Client: The target is NTF2-related export protein: MAALVEADRMQVLSACTAAENFTKLYYQFQDKGRHKLHKLYLDEGKLVWNGNPIERKENIQKFFEELPTSVHTITCLDSQPVNVEAVGQQSTILVTTAGFVLFKDRKSPFQQSFLLTAKEDKWKVVSDIFRFQDQITV

The starting minibinder is: SVQAIVDAFKEIVKKNPKISLPTLQSFVIRALLAVTRELAENGSNEEDEKIVKEFVKYVEKVLKKAKKRQ

Predicted complex (target, then binder):
Amino acid sequence: MAALVEADRMQVLSACTAAENFTKLYYQFQDKGRHKLHKLYLDEGKLVWNGNPIERKENIQKFFEELPTSVHTITCLDSQPVNVEAVGQQSTILVTTAGFVLFKDRKSPFQQSFLLTAKEDKWKVVSDIFRFQDQITV
Amino acid sequence: SVQAIVDAFKEIVKKNPKISLPTLQSFVIRALLAVTRELAENGSNEEDEKIVKEFVKYVEKVLKKAKKRQ
Repeated sequence: MAALVEADRMQVLSACTAAENFTKLYYQFQDKGRHKLHKLYLDEGKLVWNGNPIERKENIQKFFEELPTSVHTITCLDSQPVNVEAVGQQSTILVTTAGFVLFKDRKSPFQQSFLLTAKEDKWKVVSDIFRFQDQITV
Repeated sequence: SVQAIVDAFKEIVKKNPKISLPTLQSFVIRALLAVTRELAENGSNEEDEKIVKEFVKYVEKVLKKAKKRQ
């Protein structure tokens, strides 16, 4: 009984540590090194940006380069390991961030979710969902 | 078994002394998920409790070393 709780707690802690490291790197690239951002995505990575699906790291990179320069401020970070059966037995973690992003003069609240997997000694994005939170659509 | 999972993890670390932090974290998460599943499906005895307690300490030590090499 105690062993189950201890193992689960350590698993979650490990996911949270990985998420913190990844998140720092991701937003640093997005804000101050955007030309490198594609390196954080799997070749077949997927993005849904405010409802717009974009697939493959090359297209994701091209999409982000067309956006204005950004400054992200992260106020919330959550992470958990994901059941490997749902993702084909590879170790994955779910990372959710929230905060504010400044594009030019406009500061908007946002939420972003990453599904990450470890590949080539880096945590890489399998799936990415970004949405502004100041639009009440549903 | 719990011991088999622990032994497999330790062998990976032994064979990869300069393992990167992301790769190690991935193995840690996978190993601990396997332990959790084993205990949930088959229950735990006193030996399993001891093995897991020592394994968590070992994992903390190895992660700390990998973080320093980063």

Consultant: All the structures and outcomes here come from computational predictions scored at the binding interface, not from measurements.

Client: The first step is L39F, in the binder's second helix. What does it do?

Consultant: It is predicted to be neutral. Leucine rests against the target's A3 and L4, while phenylalanine keeps only L4, and small contacts come and go elsewhere. The larger ring brings no net gain, so the starting design remains the template, the best design so far, on which the next substitution is made.

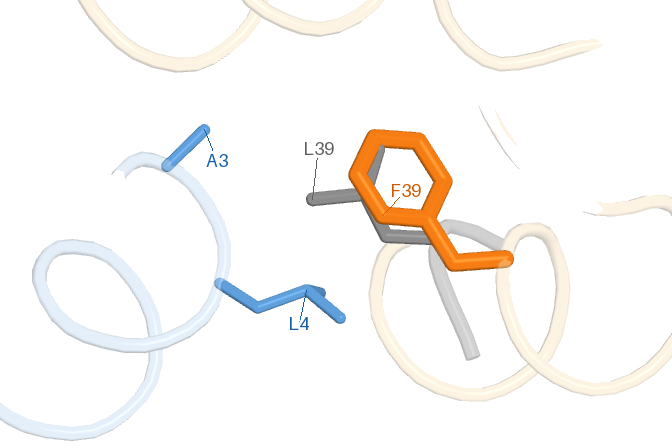
L39F near target A3 and L4, with the old side chain in gray, the new one in orange and target residues in blue. Each close-up shows one of several predicted models, with close polar atoms joined by dashes; the discussion ignores those that don't recur across predictions.

Client: What about V52Y, in the third helix?

Consultant: That is a far poorer predicted binder. Valine sits against the target's A3, and with tyrosine the binder cannot be placed reliably. A likely reason is that the helices approach too closely here to admit an aromatic ring. V52 stays.

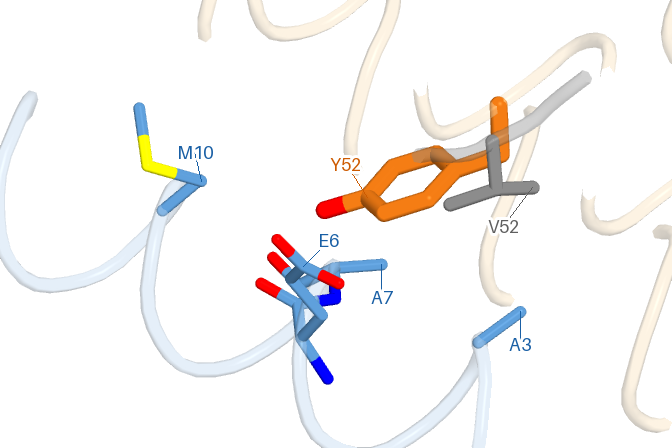
V52Y with target A3, E6, A7 and M10.

Client: And L32E, in the second helix?

Consultant: It is inferior by the score. Leucine lies against A7, M10 and Q11 on the target's helix, whereas the glutamate variant has no dependable binding arrangement. Burying a charge on this largely nonpolar patch is probably costly, and the template is unchanged.

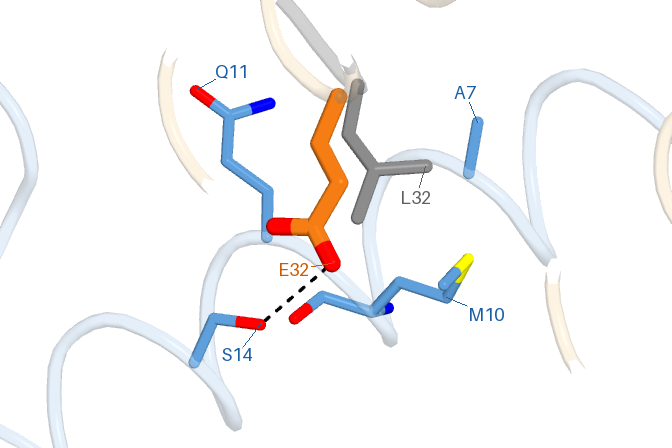
L32E with target A7, M10, Q11 and S14.

Client: How does Q25E fare, earlier in the same helix?

Consultant: The score puts it level with the template. Glutamine touches the target's A18 and W123 and hydrogen-bonds to W123. Glutamate loses some packing against the tryptophan but keeps the bond and the A18 contact, plausibly because both side chains offer an acceptor oxygen. The substitution is not carried forward.

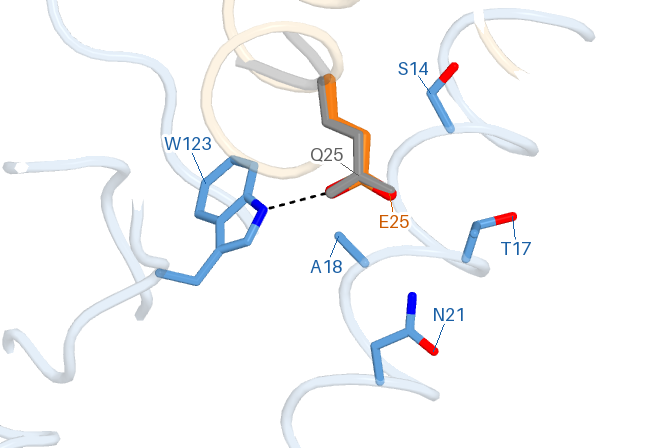
Q25E among target S14, T17, A18, N21 and W123.

Client: What happens next door, with S26M?

Consultant: It is predicted to be deleterious. Serine nestles against the target's W123 while its backbone hydrogen-bonds to target S91. Methionine leaves the binder's placement uncertain, which suggests that there is too little room for a long side chain. Serine is retained.

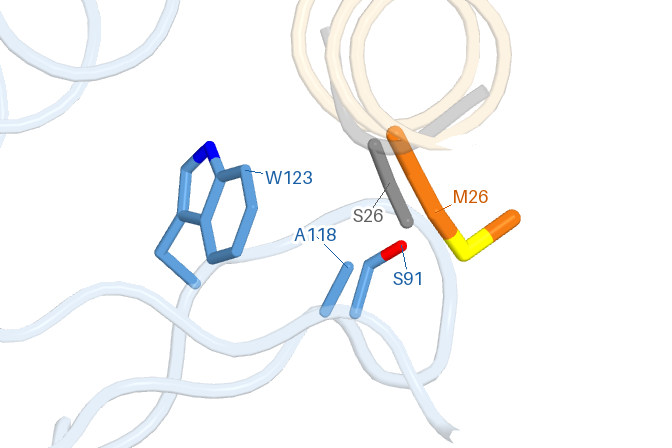
S26M with target S91, A118 and W123.

Client: And T36V, further along the second helix?

Consultant: This gives a better predicted binder. Threonine contacts only the target's L4, while valine reaches L4, A7 and D8, and the binder's V35 now meets A7 too. The side chains have nearly the same shape, so exchanging a hydroxyl for a methyl probably suits the nonpolar surface around L4 and A7. T36V enters the template.

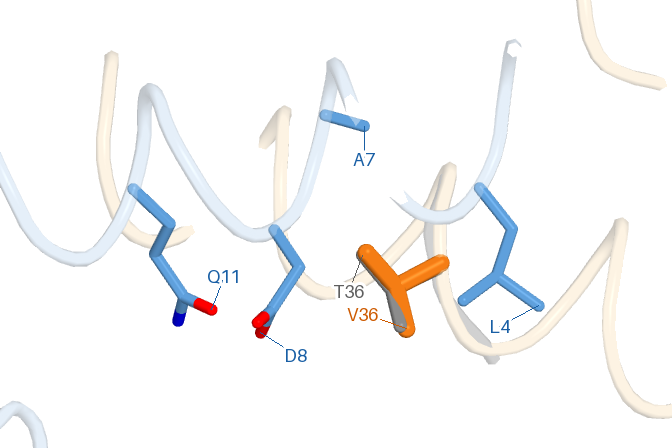
T36V with target L4, A7, D8 and Q11.

Client: What does Q25I do on that template?

Consultant: By the score, it is inferior. Isoleucine spreads over the target's S14, T17, A18 and W123, but cannot form glutamine's hydrogen bond to W123. The binder's S26, V35 and V36 also lose contacts. Wider coverage apparently does not make up for these losses, so Q25 stays.

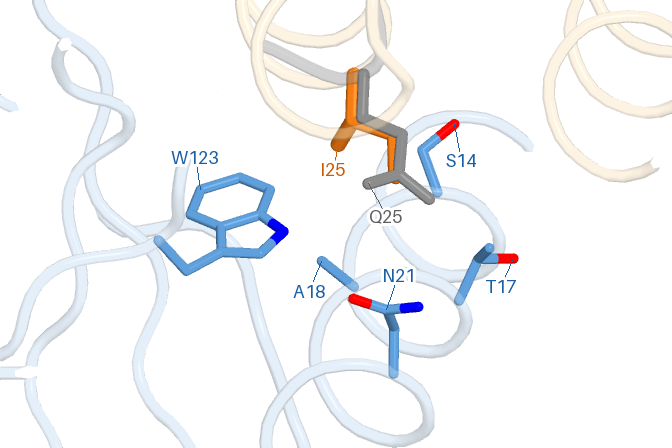
Q25I among target S14, T17, A18, N21 and W123.

Client: How about A40K, toward the end of the second helix?

Consultant: The predicted effect is neutral. Alanine only grazes the target's L4. Lysine makes fuller contact with it, but the binder's V35 loses touch with target A7. These changes may offset each other, and the template keeps alanine.

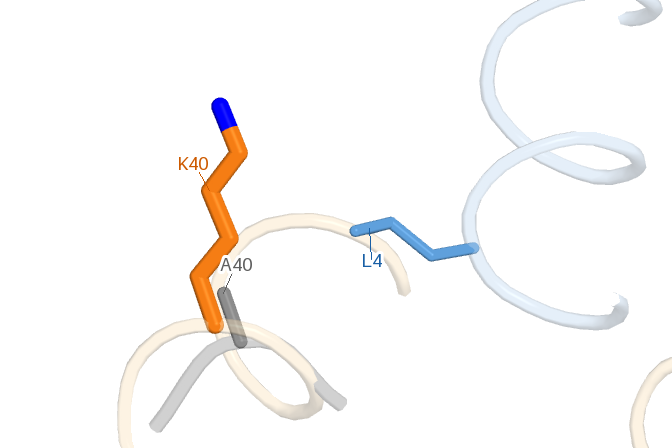
A40K beside target L4.

Client: And T23M, near the start of that helix?

Consultant: It is an equivalent predicted binder. Threonine hydrogen-bonds to D121 in a target loop, while methionine lies along the target's A118, K119 and D121. Packing seems able to stand in for this particular bond, but without a gain, T23 remains.

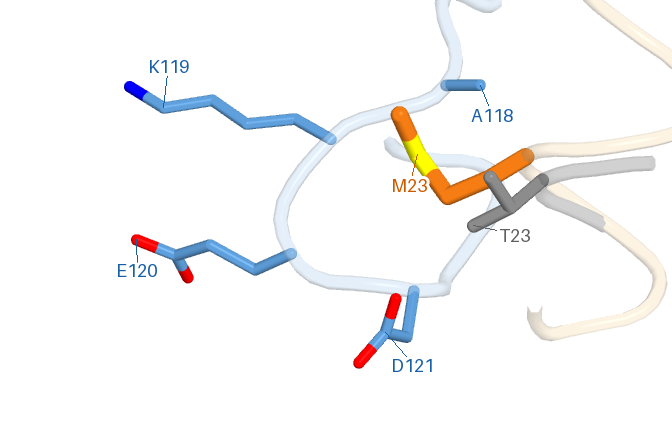
T23M with target A118, K119, E120 and D121.

Client: The next step is D48E, in the third helix. What is the result?

Consultant: It roughly ties by the score. Aspartate just brushes the target's A3, and glutamate finds no consistent partner. Binder V35 loses its contact with target A7, and binder S44 its hydrogen bond to the backbone of target M1, at no evident cost. The position looks peripheral and is left as it was.

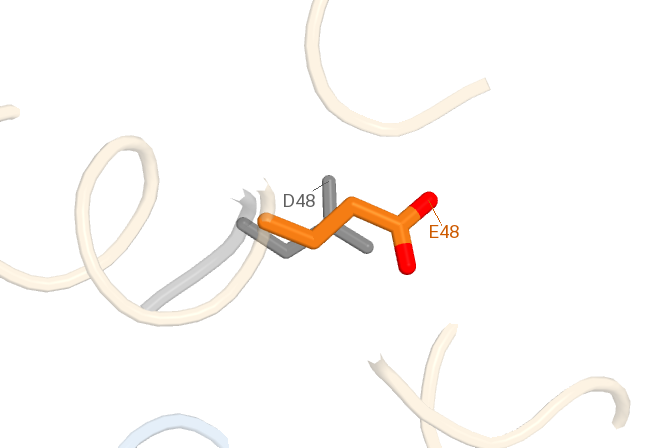
D48E on the binder, with no target residue close enough to be drawn.

Client: What about P22T, at the start of the second helix?

Consultant: That makes a poorer predicted binder. Proline fits against the target's D121, K122 and W123. Threonine keeps those contacts and adds a hydrogen bond to the D121 backbone, but the binder's S26 loses its packing with W123. The rigid proline ring may help to seat this end of the helix, and it stays.

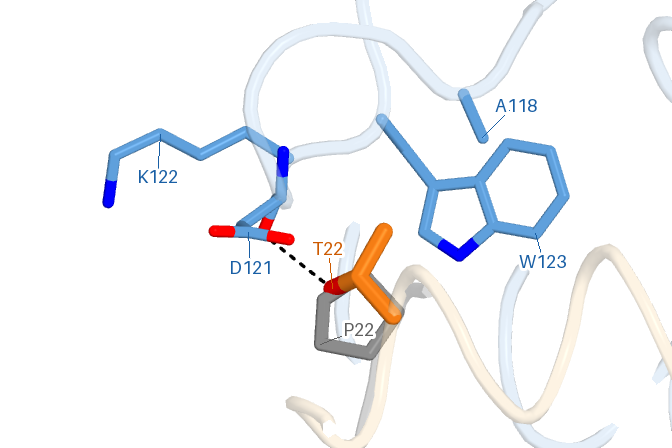
P22T with target A118, D121, K122 and W123.

Client: How does Q25T compare with the template?

Consultant: It is predicted to be deleterious and is set aside. Threonine touches the target's S14 and W123, giving up the A18 contact and the hydrogen bond to W123. Although polar, it is probably too short to bond as glutamine does. Binder S26 also parts from W123, and binder S44 and E49 lose their bonds to the backbone of target M1.

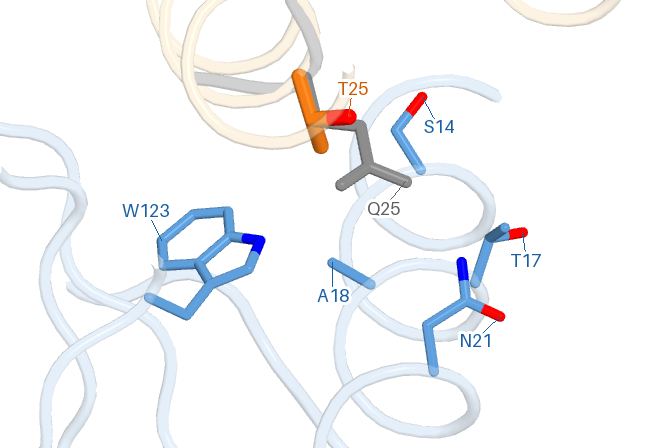
Q25T among target S14, T17, A18, N21 and W123.

Client: And L32M, in the middle of the second helix?

Consultant: This one is superior by the score. Methionine covers the same target residues as leucine, A7, M10 and Q11, while M10 gains a contact with the binder's V28 and loses that with V56. A flexible, uncharged chain may mold to this patch better, without glutamate's burial penalty. L32M joins T36V in the template.

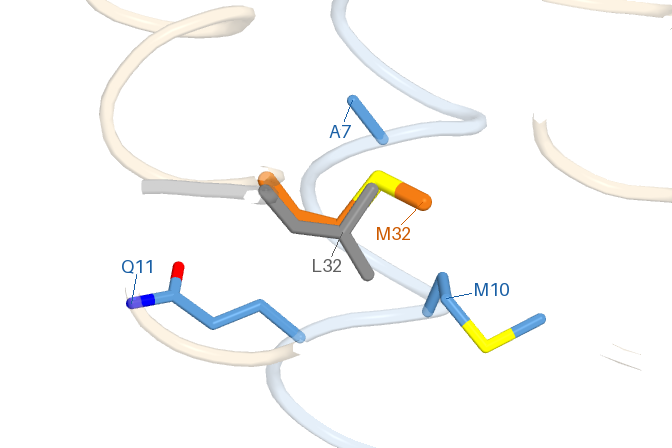
L32M with target A7, M10 and Q11.

Client: What does V36I do, a turn further along?

Consultant: It is neutral in the predictions. Isoleucine keeps valine's contacts with the target's A7 and D8 but not L4, and binder E49 loses its bond to the backbone of target M1. A slightly larger nonpolar side chain seems tolerated without adding anything, so valine stays.

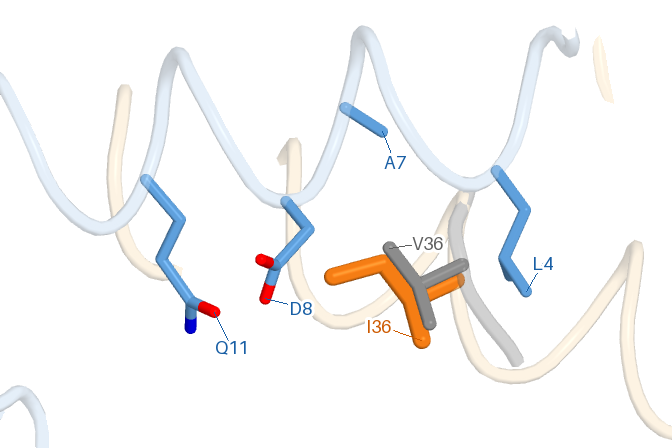
V36I with target L4, A7, D8 and Q11.

Client: How about E49F, in the third helix?

Consultant: It is far inferior by the score. Glutamate touches the target's A3 and hydrogen-bonds to the backbone of M1 and A3. Phenylalanine leans on A2 and A3 but forms neither bond. The start of a helix exposes backbone NH groups and favors a nearby negative charge, which probably explains the size of the loss. E49 is retained.

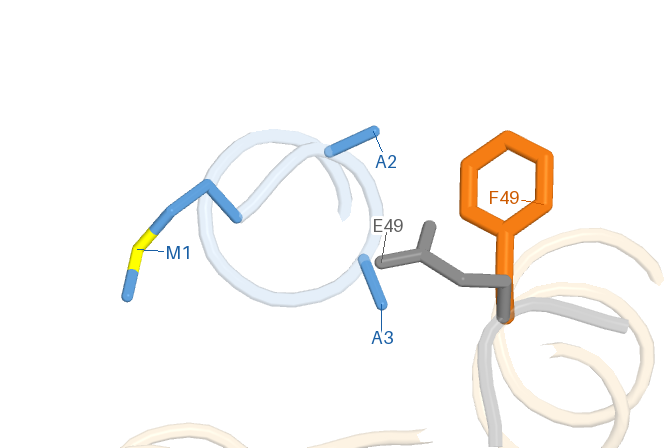
E49F with target M1, A2 and A3.

Client: And L33G, in the second helix?

Consultant: It is predicted to be beneficial. Leucine contacts N83 in a target loop, whereas glycine only skims the target's Q11. The contacts do not explain the gain, though removing bulk might let the helix settle more comfortably. L33G is carried into the template.

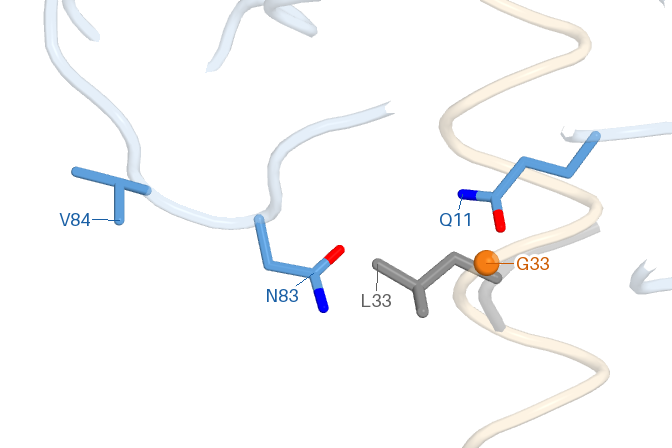
L33G with target Q11, N83 and V84.

Client: What happens with Q25F?

Consultant: The result is a poorer predicted binder. The ring lies over the target's S14, T17 and A18, and glutamine's hydrogen bond to W123 disappears. Isoleucine and threonine also lose that bond, while the tolerated glutamate keeps it, so the bond is probably what matters here. Q25 remains.

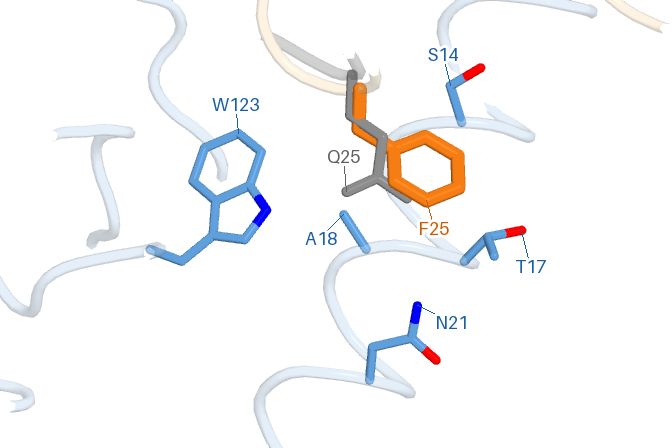
Q25F among target S14, T17, A18, N21 and W123.

Client: And L39E, late in the second helix?

Consultant: The substitution is predicted to be deleterious. Leucine contacts the target's A3 and L4, but glutamate hardly reaches L4. Binder R30 also loses a hydrogen bond to the backbone of target Q89, and binder V35 its contact with target A7. Since phenylalanine is tolerated, this position seems to need a nonpolar side chain. Leucine stays.

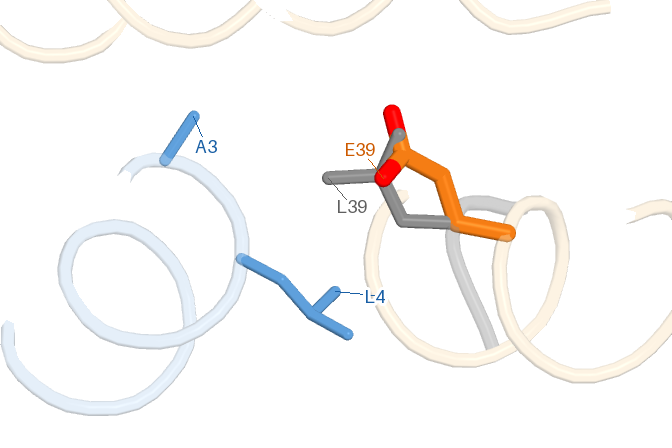
L39E near target A3 and L4.

Client: Which design is best overall?

Consultant: The one carrying T36V, L32M and L33G. It is a far better predicted binder than the starting design, and its interface is modelled with confidence. Its sequence is: SVQAIVDAFKEIVKKNPKISLPTLQSFVIRAMGAVVRELAENGSNEEDEKIVKEFVKYVEKVLKKAKKRQ

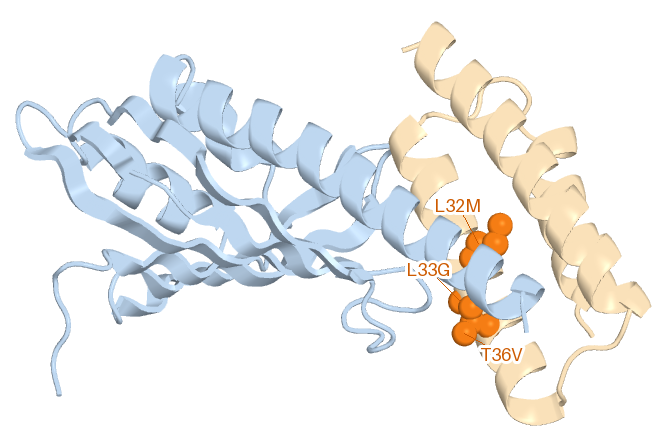
The whole final complex, with the target in pale blue, the binder in pale orange and the substitutions L32M, L33G and T36V as orange spheres.

Client: So what does this target want from a binder?

Consultant: The predictions favor a nonpolar face against the target's N-terminal helix, from A3 to Q11, with hydrogen bonds toward either end of the interface. On the binder, that face means methionine over leucine at 32, valine or isoleucine at 36, leucine or phenylalanine at 39, and a compact residue such as valine at 52.

At one end, they favor glutamate at binder position 49, bonding to the backbone of target M1 and A3. At the other, they favor glutamine or glutamate at 25, bonding to target W123, with proline at 22 and a small serine at 26 against that same tryptophan. Glycine is preferred to leucine at 33, for unclear reasons, while 23, 40 and 48 tolerate the substitutions tried.

They disfavor glutamate at 32 or 39, bulky side chains at 26 or 52, threonine in place of the proline at 22, and trading the hydrogen bonds at 25 or 49 for more nonpolar contact.